# Mutations in a minibinder against a DUF1330 domain-containing protein

The target was a DUF1330 domain-containing protein from Pseudomonadota.

Target sequence: MPKAYWIARVNVSDPQAYAGYMALGPAALIAGGGTLLSRGGRSVALEGPEPSERTVVIEFPSMEAAQACHDSPAYRAAREKRHGAAEVEILIVEGLD

Starting binder sequence: GEDETALEAFEAFFRGALPERKIKEGIEKFFEYVRAVESGEEKKAIKLLKELIDMIPDEKAKRLGEEFLEWFIDEMEWVSKLRRRKKQ

Here is the predicted structure of the unmutated complex.
């Protein structure tokens, strides 16, 4: 099955509240089969809008695994902790064979 | 409430990773870890997470816990920098 790539762009409005997400989020992503490819590395906007404060890239074993992780009770719990604390855009994209 | 249901999901994960005699201690540490993060007690949270990881006998599961710990430390540092910038 092709790998899938979870790409998140994060801008934090309330850092104290966002810490609550950090207690749970990474654990949920790792438990869902995610492998961290980039966390907080330098990002540069070559074309398009300025980069978010943080870009996270995670590899999952499949599109189905990435979707299941996002829909899991563990990730939903983490997501609730960041509600109102950050603007987050997440997409998943299927890799090559 | 919903927070308790979410914590139950994480507890179930750690119950699978810990030996039977350590499950109660592990659950208590996990709750302490979450409370420490929410209270801004970052050093305590890191210590509790390290202790939880040290209780895991399976090396593959222990390495996953260590990956989580590394990620957590990086993110807490980043959040700390954001707190300073947004105050100014």
């Amino acid at each position: 099955m092709p790998k899938a790539y979870w790409i998140a762009r994060v801008n934090v409005s309330d850092p104290q509240a966002y810490a609550g997400y950090m207690a749970l989020g990474p654990a949920a992503l790792i438990a869902g089969g995610g492998t961290l490819l980039s966390r907080g590395g330098r990002s540069v906007a070559l074309e398009g809008p300025e980069p978010s404060e943080r870009t996270v890239v995670i590899e999952f074993p499949s599109m189905e695994a990435a979707q299941a992780c996002h829909d899991s009770p563990a990730y939903r719990a983490a997501r609730e902790k960041r509600h109102g604390a950050a603007e987050v855009e997440i997409l998943i994209v299927e890799g090559l064979d | 409430g919903e927070d308790e249901t979410a914590l139950e999901a994480f507890e179930a994960f750690f119950r699978g990773a810990l030996p039977e005699r350590k499950i109660k201690e592990g659950i208590e540490k996990f709750f302490e870890y979450v409370r420490a993060v929410e209270s801004g007690e970052e050093k305590k949270a890191i210590k509790l997470l390290k202790e939880l990881i040290d209780m895991i006998p399976d090396e593959k599961a222990k390495r996953l816990g260590e990956e989580f710990l590394e990620w957590f430390i990086d993110e807490m540092e980043w959040v700390s920098k954001l707190r300073r910038r947004k105050k100014q």

All structures and outcomes here were predicted by computation, and no affinity was measured.

## 1. Mutant at position 78

W to Y at position 78, in binder helix 4 — predicted call: far better than the starting design. Tryptophan had packed against target V12, Y18 and R54. Tyrosine gave up Y18 but kept the others and hydrogen-bonded to target E53, suggesting that a smaller ring with a hydroxyl suited this partly charged site. Contacts along binder helix 1 also rearranged. This mutant became the incumbent.

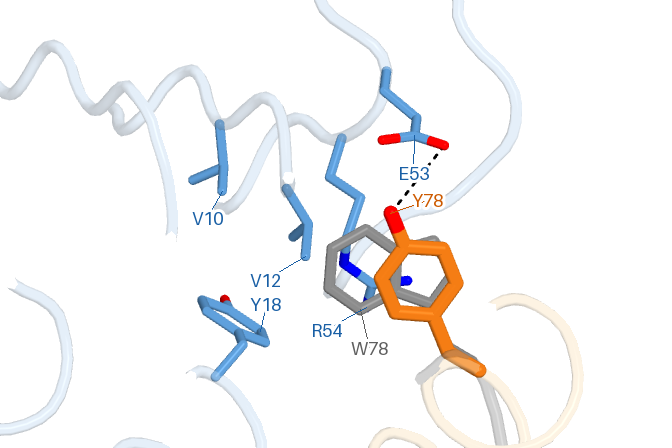
W to Y at position 78 near target V12, Y18, E53 and R54, with the old side chain gray, the new one orange and target residues blue. In every panel, a dashed line is a polar contact in that particular model; some don't hold up in repeat predictions, and the text doesn't count them.

## 2. Mutant at position 6

With A to I at position 6, predicted binding was much weaker than for the incumbent. Isoleucine packed against target L24, which alanine had only grazed, but binder T5 and E8 lost target A77. The extra bulk may have displaced helix 1.

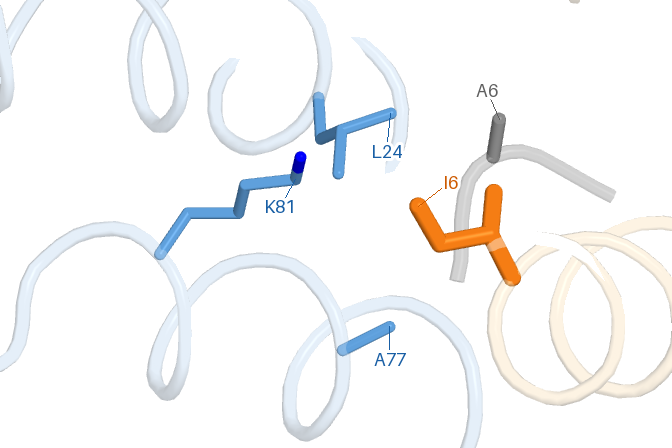
A to I at position 6, with target L24, A77 and K81.

## 3. Mutant at positions 5 and 6

T to K at position 5 and A to D at position 6 left the binder's modelled hold looser. Lysine lost threonine's packing against target A77, which aspartate merely brushed, and binder E8 and A9 lost contacts too. Helix 1 again seemed disturbed, though neither mutation was isolated.

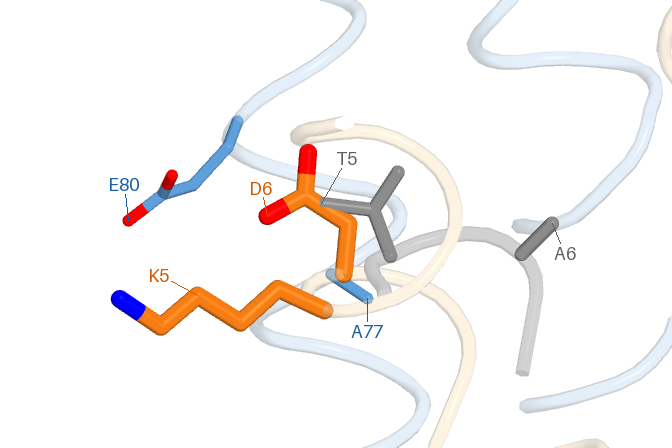
T to K at position 5 and A to D at position 6 near target A77 and E80, with the old binder superimposed on the new pose.

## 4. Mutant at positions 9 and 37

A to V at position 9 with V to T at position 37 — predicted call: better. In helix 1, valine retained target L24 and also reached A74, plausibly filling a small hydrophobic gap. In helix 2, threonine reproduced the old packing against target A19 and A23 and the backbone hydrogen bond to Q16. The contacts pointed toward position 9, without proving it responsible. Both mutations were carried forward.

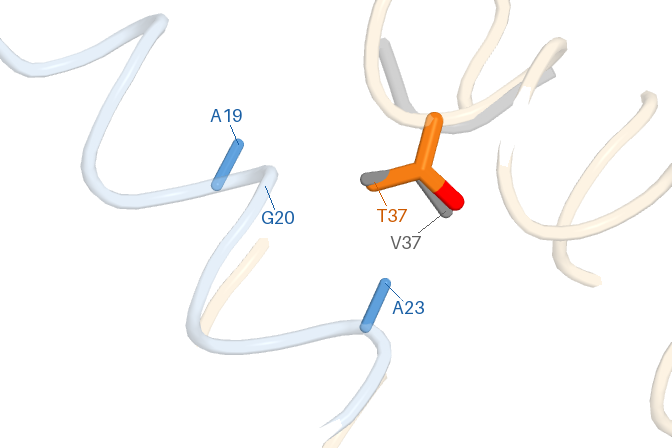
V to T at position 37, with target A19, G20 and A23.

## 5. Mutant at positions 2 and 5

With E to D at position 2 and T to R at position 5, predicted binding was about the same as the incumbent's. Aspartate formed a salt bridge to target K81, while arginine added target E80 to threonine's contacts with A77 and K81. Such charged contacts may earn little near solvent, and neither mutation was kept.

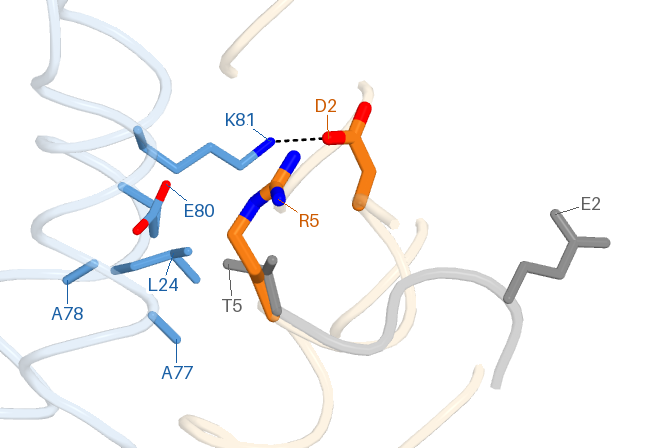
E to D at position 2 and T to R at position 5, with target A77, E80 and K81.

## 6. Mutant at positions 6 and 67

A to I at position 6 and E to R at position 67 left the modelled hold far looser. In helix 4, arginine packed against target I30, which glutamate had scarcely reached, and hydrogen-bonded to the backbone of G34. However, I6 now lay against target A77, which binder T5 and E8 lost, and binder V9 left target L24. The resemblance to mutant 2 implicated isoleucine.

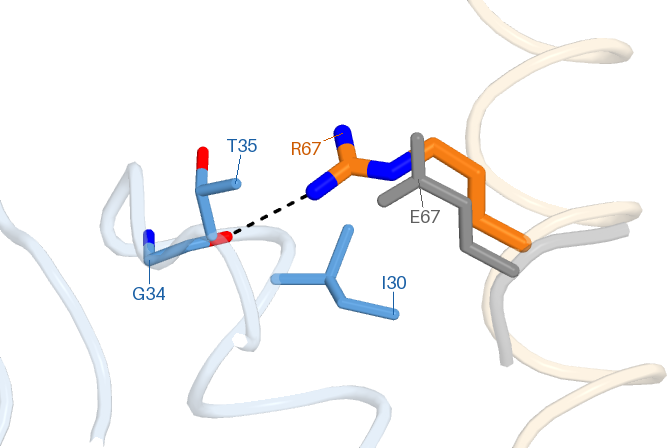
E to R at position 67, with target I30, G34 and T35.

## 7. Mutant at positions 71, 72 and 79

W to I at position 71, F to S at position 72 and V to N at position 79 — predicted call: no difference. Along helix 4, isoleucine covered less of tryptophan's hydrophobic patch, losing target L29, I30 and I58, and serine abandoned M22 and A23. Asparagine traded target A19 for M22 and hydrogen-bonded to the P15 backbone. Gains may have offset losses, but the contacts did not clearly explain this tolerance. The incumbent stayed.

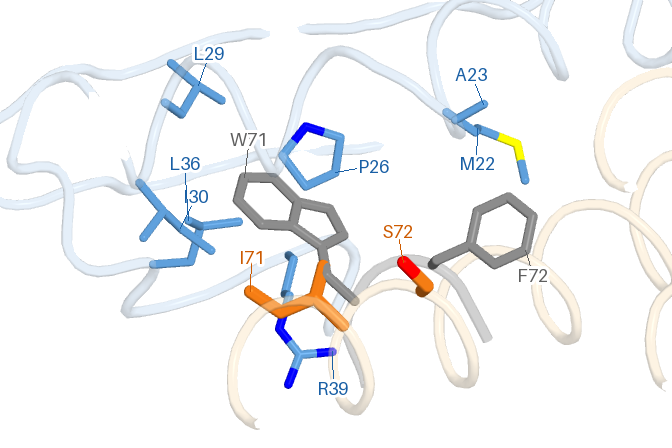
W to I at position 71 and F to S at position 72, with target M22, A23, P26, L29, I30 and L36.

## 8. Mutant at position 5

With T to K at position 5, predicted binding roughly matched the incumbent's. Lysine preserved the packing against target A77 and K81 and added a salt bridge to E80, yet offered no advantage and was not kept. This made D6 the likelier liability in mutant 3, although the background had since changed.

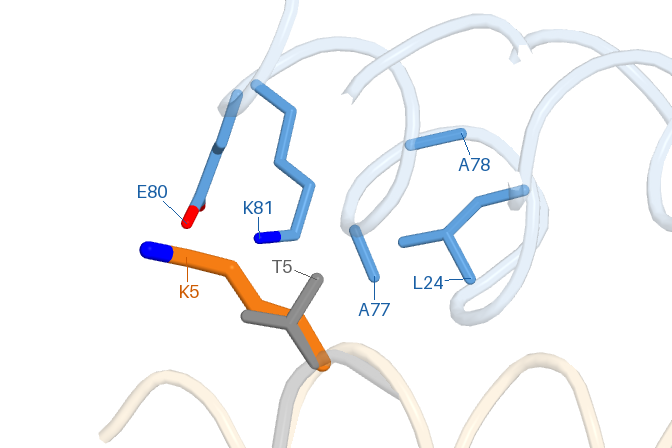
T to K at position 5, with target A77, E80 and K81.

## 9. Mutant at positions 67, 74 and 83

E to R at position 67, D to G at position 74 and R to L at position 83 left the modelled hold tighter. The long arginine lay against target I30 and hydrogen-bonded to T35 and the G34 backbone. Glycine replaced a salt bridge to target R39 with a backbone hydrogen bond. Leucine exchanged a hydrogen bond to target Q16 for nonpolar packing against P15. No single mutation could be credited, and all three entered the incumbent.

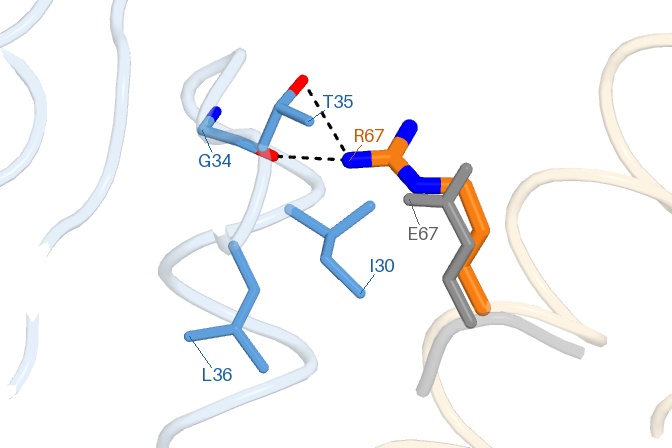
E to R at position 67, with target I30, G34, T35 and L36.

## 10. Mutant at position 12

A to V at position 12 — predicted call: no difference. Valine in helix 1 turned marginal contacts with target A31 and A74 into packing, but binder F13 lost A31, so contact may simply have been redistributed. Alanine was retained.

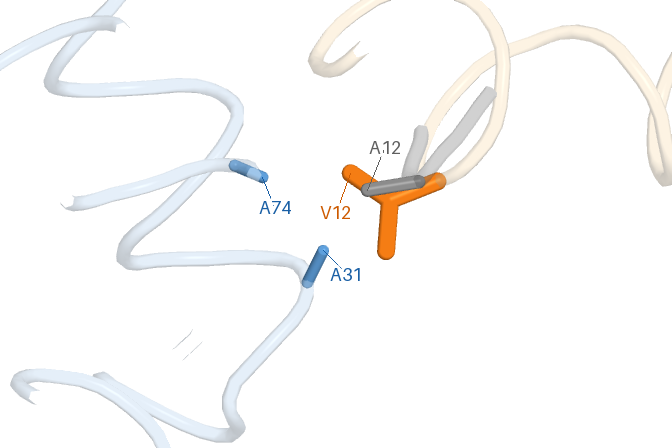
A to V at position 12, with target A31 and A74.

## 11. Mutant at position 85

With R to L at position 85, predicted binding was essentially unchanged. The salt bridge from the end of helix 4 to target E53 vanished, and leucine found no lasting partner. The bridge therefore seemed dispensable, though the incumbent kept it.

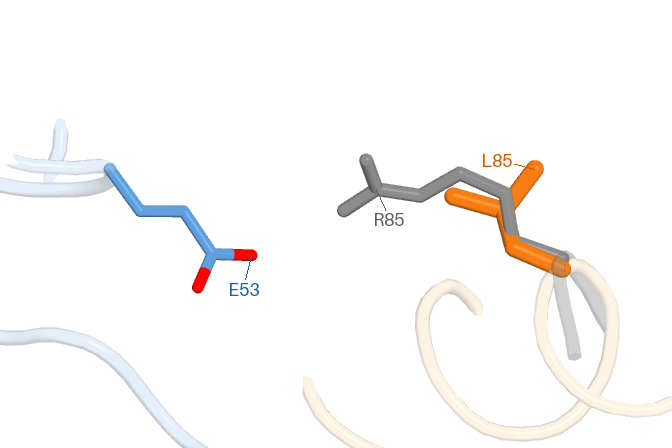
R to L at position 85, with target E53.

## 12. Mutant at positions 12 and 79

A to Y at position 12 and V to W at position 79 left the modelled hold looser. Tyrosine lay against target S72 and A74, while tryptophan contacted V12, Y18 and M22 instead of valine's P15 and A19. Binder T37, L64 and F72 lost contacts, suggesting that one or both large rings had unsettled the fit.

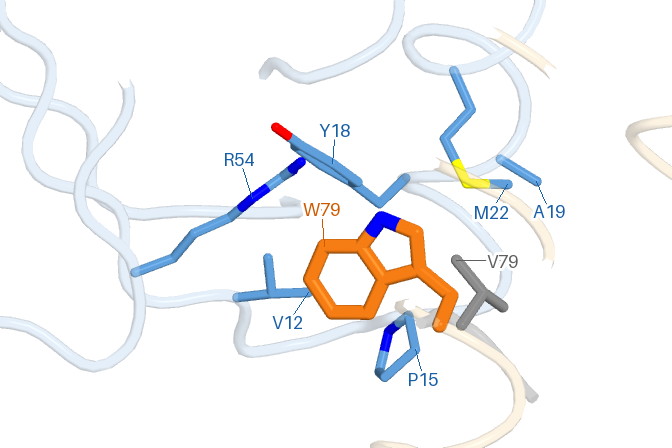
V to W at position 79, with target V12, P15, Y18, A19 and M22.

## 13. Mutant at positions 13 and 40

F to L at position 13 with G to D at position 40 — predicted call: far worse. Phenylalanine in helix 1 had spanned target A27, I30 and A31, whereas leucine reached only I30. The loop glycine had grazed target Q16, and aspartate made no stable contact. Binder Y33 also lost its hydrogen bond to the target A23 backbone. Reduced packing, a less flexible loop, or both could have been responsible.

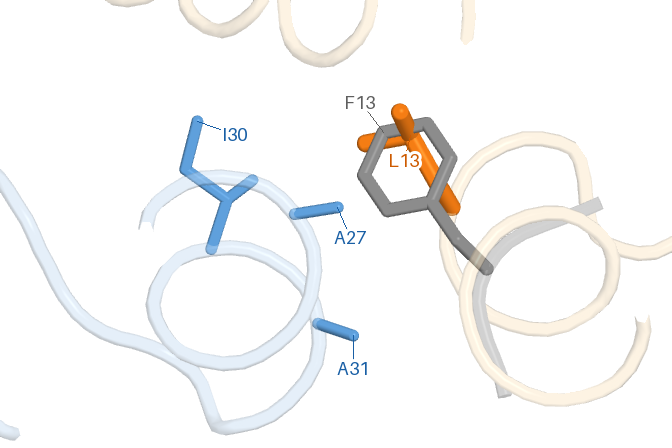
F to L at position 13, with target A27, I30 and A31.

## 14. Mutant at positions 13, 68 and 79

With F to W at position 13, F to L at position 68 and V to D at position 79, predicted binding was much weaker. Tryptophan only skimmed target A27, while leucine kept P26 and A27 and added I30. Aspartate gave up nonpolar packing for a salt bridge to target R54. The binder shifted, losing helix 1 contacts with target A77 and K81, and no single cause could be assigned.

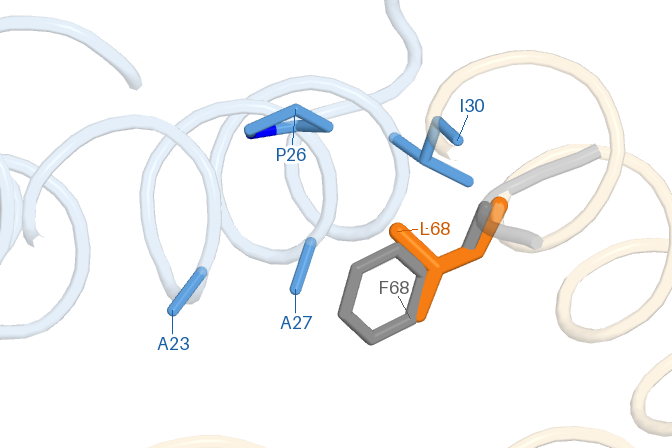
F to L at position 68, with target A23, P26, A27 and I30.

## 15. Mutant at positions 40, 78 and 82

G to L at position 40, Y to F at position 78 and L to F at position 82 left the modelled hold far looser. The complex could not be placed reliably, so contacts offered no explanation. Possible causes were loss of the loop glycine, removal of the tyrosine hydroxyl, or crowding where L82 had met target V12 and P15.

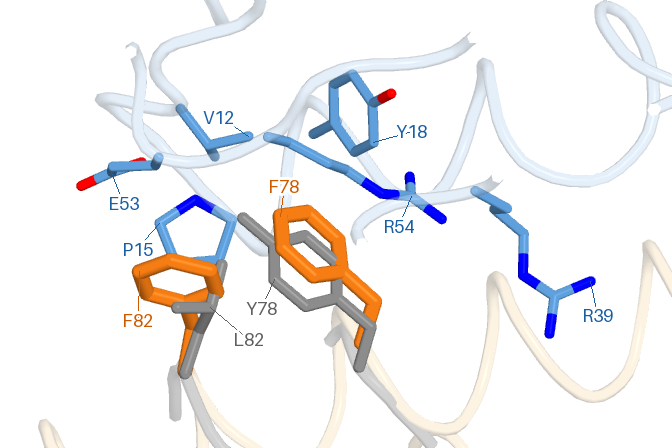
Y to F at position 78 and L to F at position 82, with target V12, P15, Y18, E53 and R54.

## 16. Mutant at positions 9 and 38

V to A at position 9 with E to K at position 38 — predicted call: far worse. Alanine lost valine's packing against target L24 and A74. In helix 2, lysine replaced a salt bridge to target K81 with a nearby like charge. Lost packing and repulsion may both have contributed.

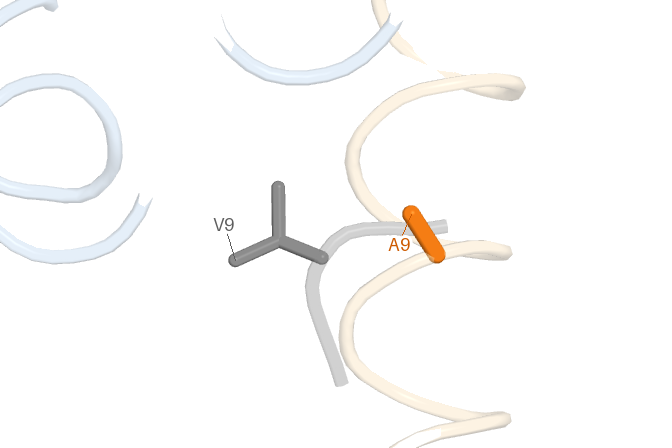
V to A at position 9, with the old binder superimposed on the new pose and no target residue near enough to draw.

## The final design and the target's preferences

Mutant 9 was the best overall, with a confident modelled interface and a far better prediction than the start. It carried Y78, V9, T37, R67, G74 and L83.

Final binder sequence: GEDETALEVFEAFFRGALPERKIKEGIEKFFEYVRATESGEEKKAIKLLKELIDMIPDEKAKRLGERFLEWFIGEMEYVSKLLRRKKQ

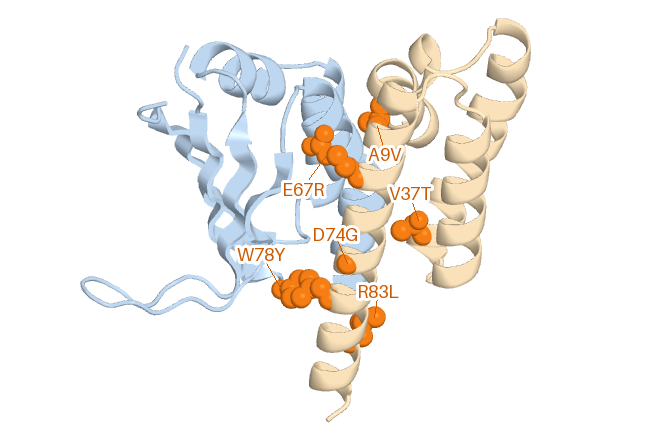
The final complex, with the target pale blue, the binder pale orange and side chains that differ from the start as orange spheres.

The predictions favored a largely nonpolar interface carried by binder helices 1, 2 and 4. The clearest preference was tyrosine over tryptophan at position 78, beside target V12, Y18 and R54, although its hydrogen bond to E53 did not persist in the final model. Alanine suited position 6, where every mutant with a larger residue fared worse.

Evidence from combined mutations favored valine at 9 against target L24 and A74, phenylalanine at 13 across A27, I30 and A31, glutamate at 38 opposite K81, and glycine in the loop at 40. Along helix 4, it favored arginine at 67 near target G34 and T35, glycine at 74 beside R39, and moderate aliphatic residues at 79, 82 and 83 around P15. Binder W71 covered a broad hydrophobic patch but was replaceable in one combination.

Peripheral salt bridges from positions 5 and 85 made little predicted difference. The changes to avoid appeared to be added bulk at 6, replacement of F13 or G40, tryptophan or aspartate at 79, and a positive charge at 38 facing target K81.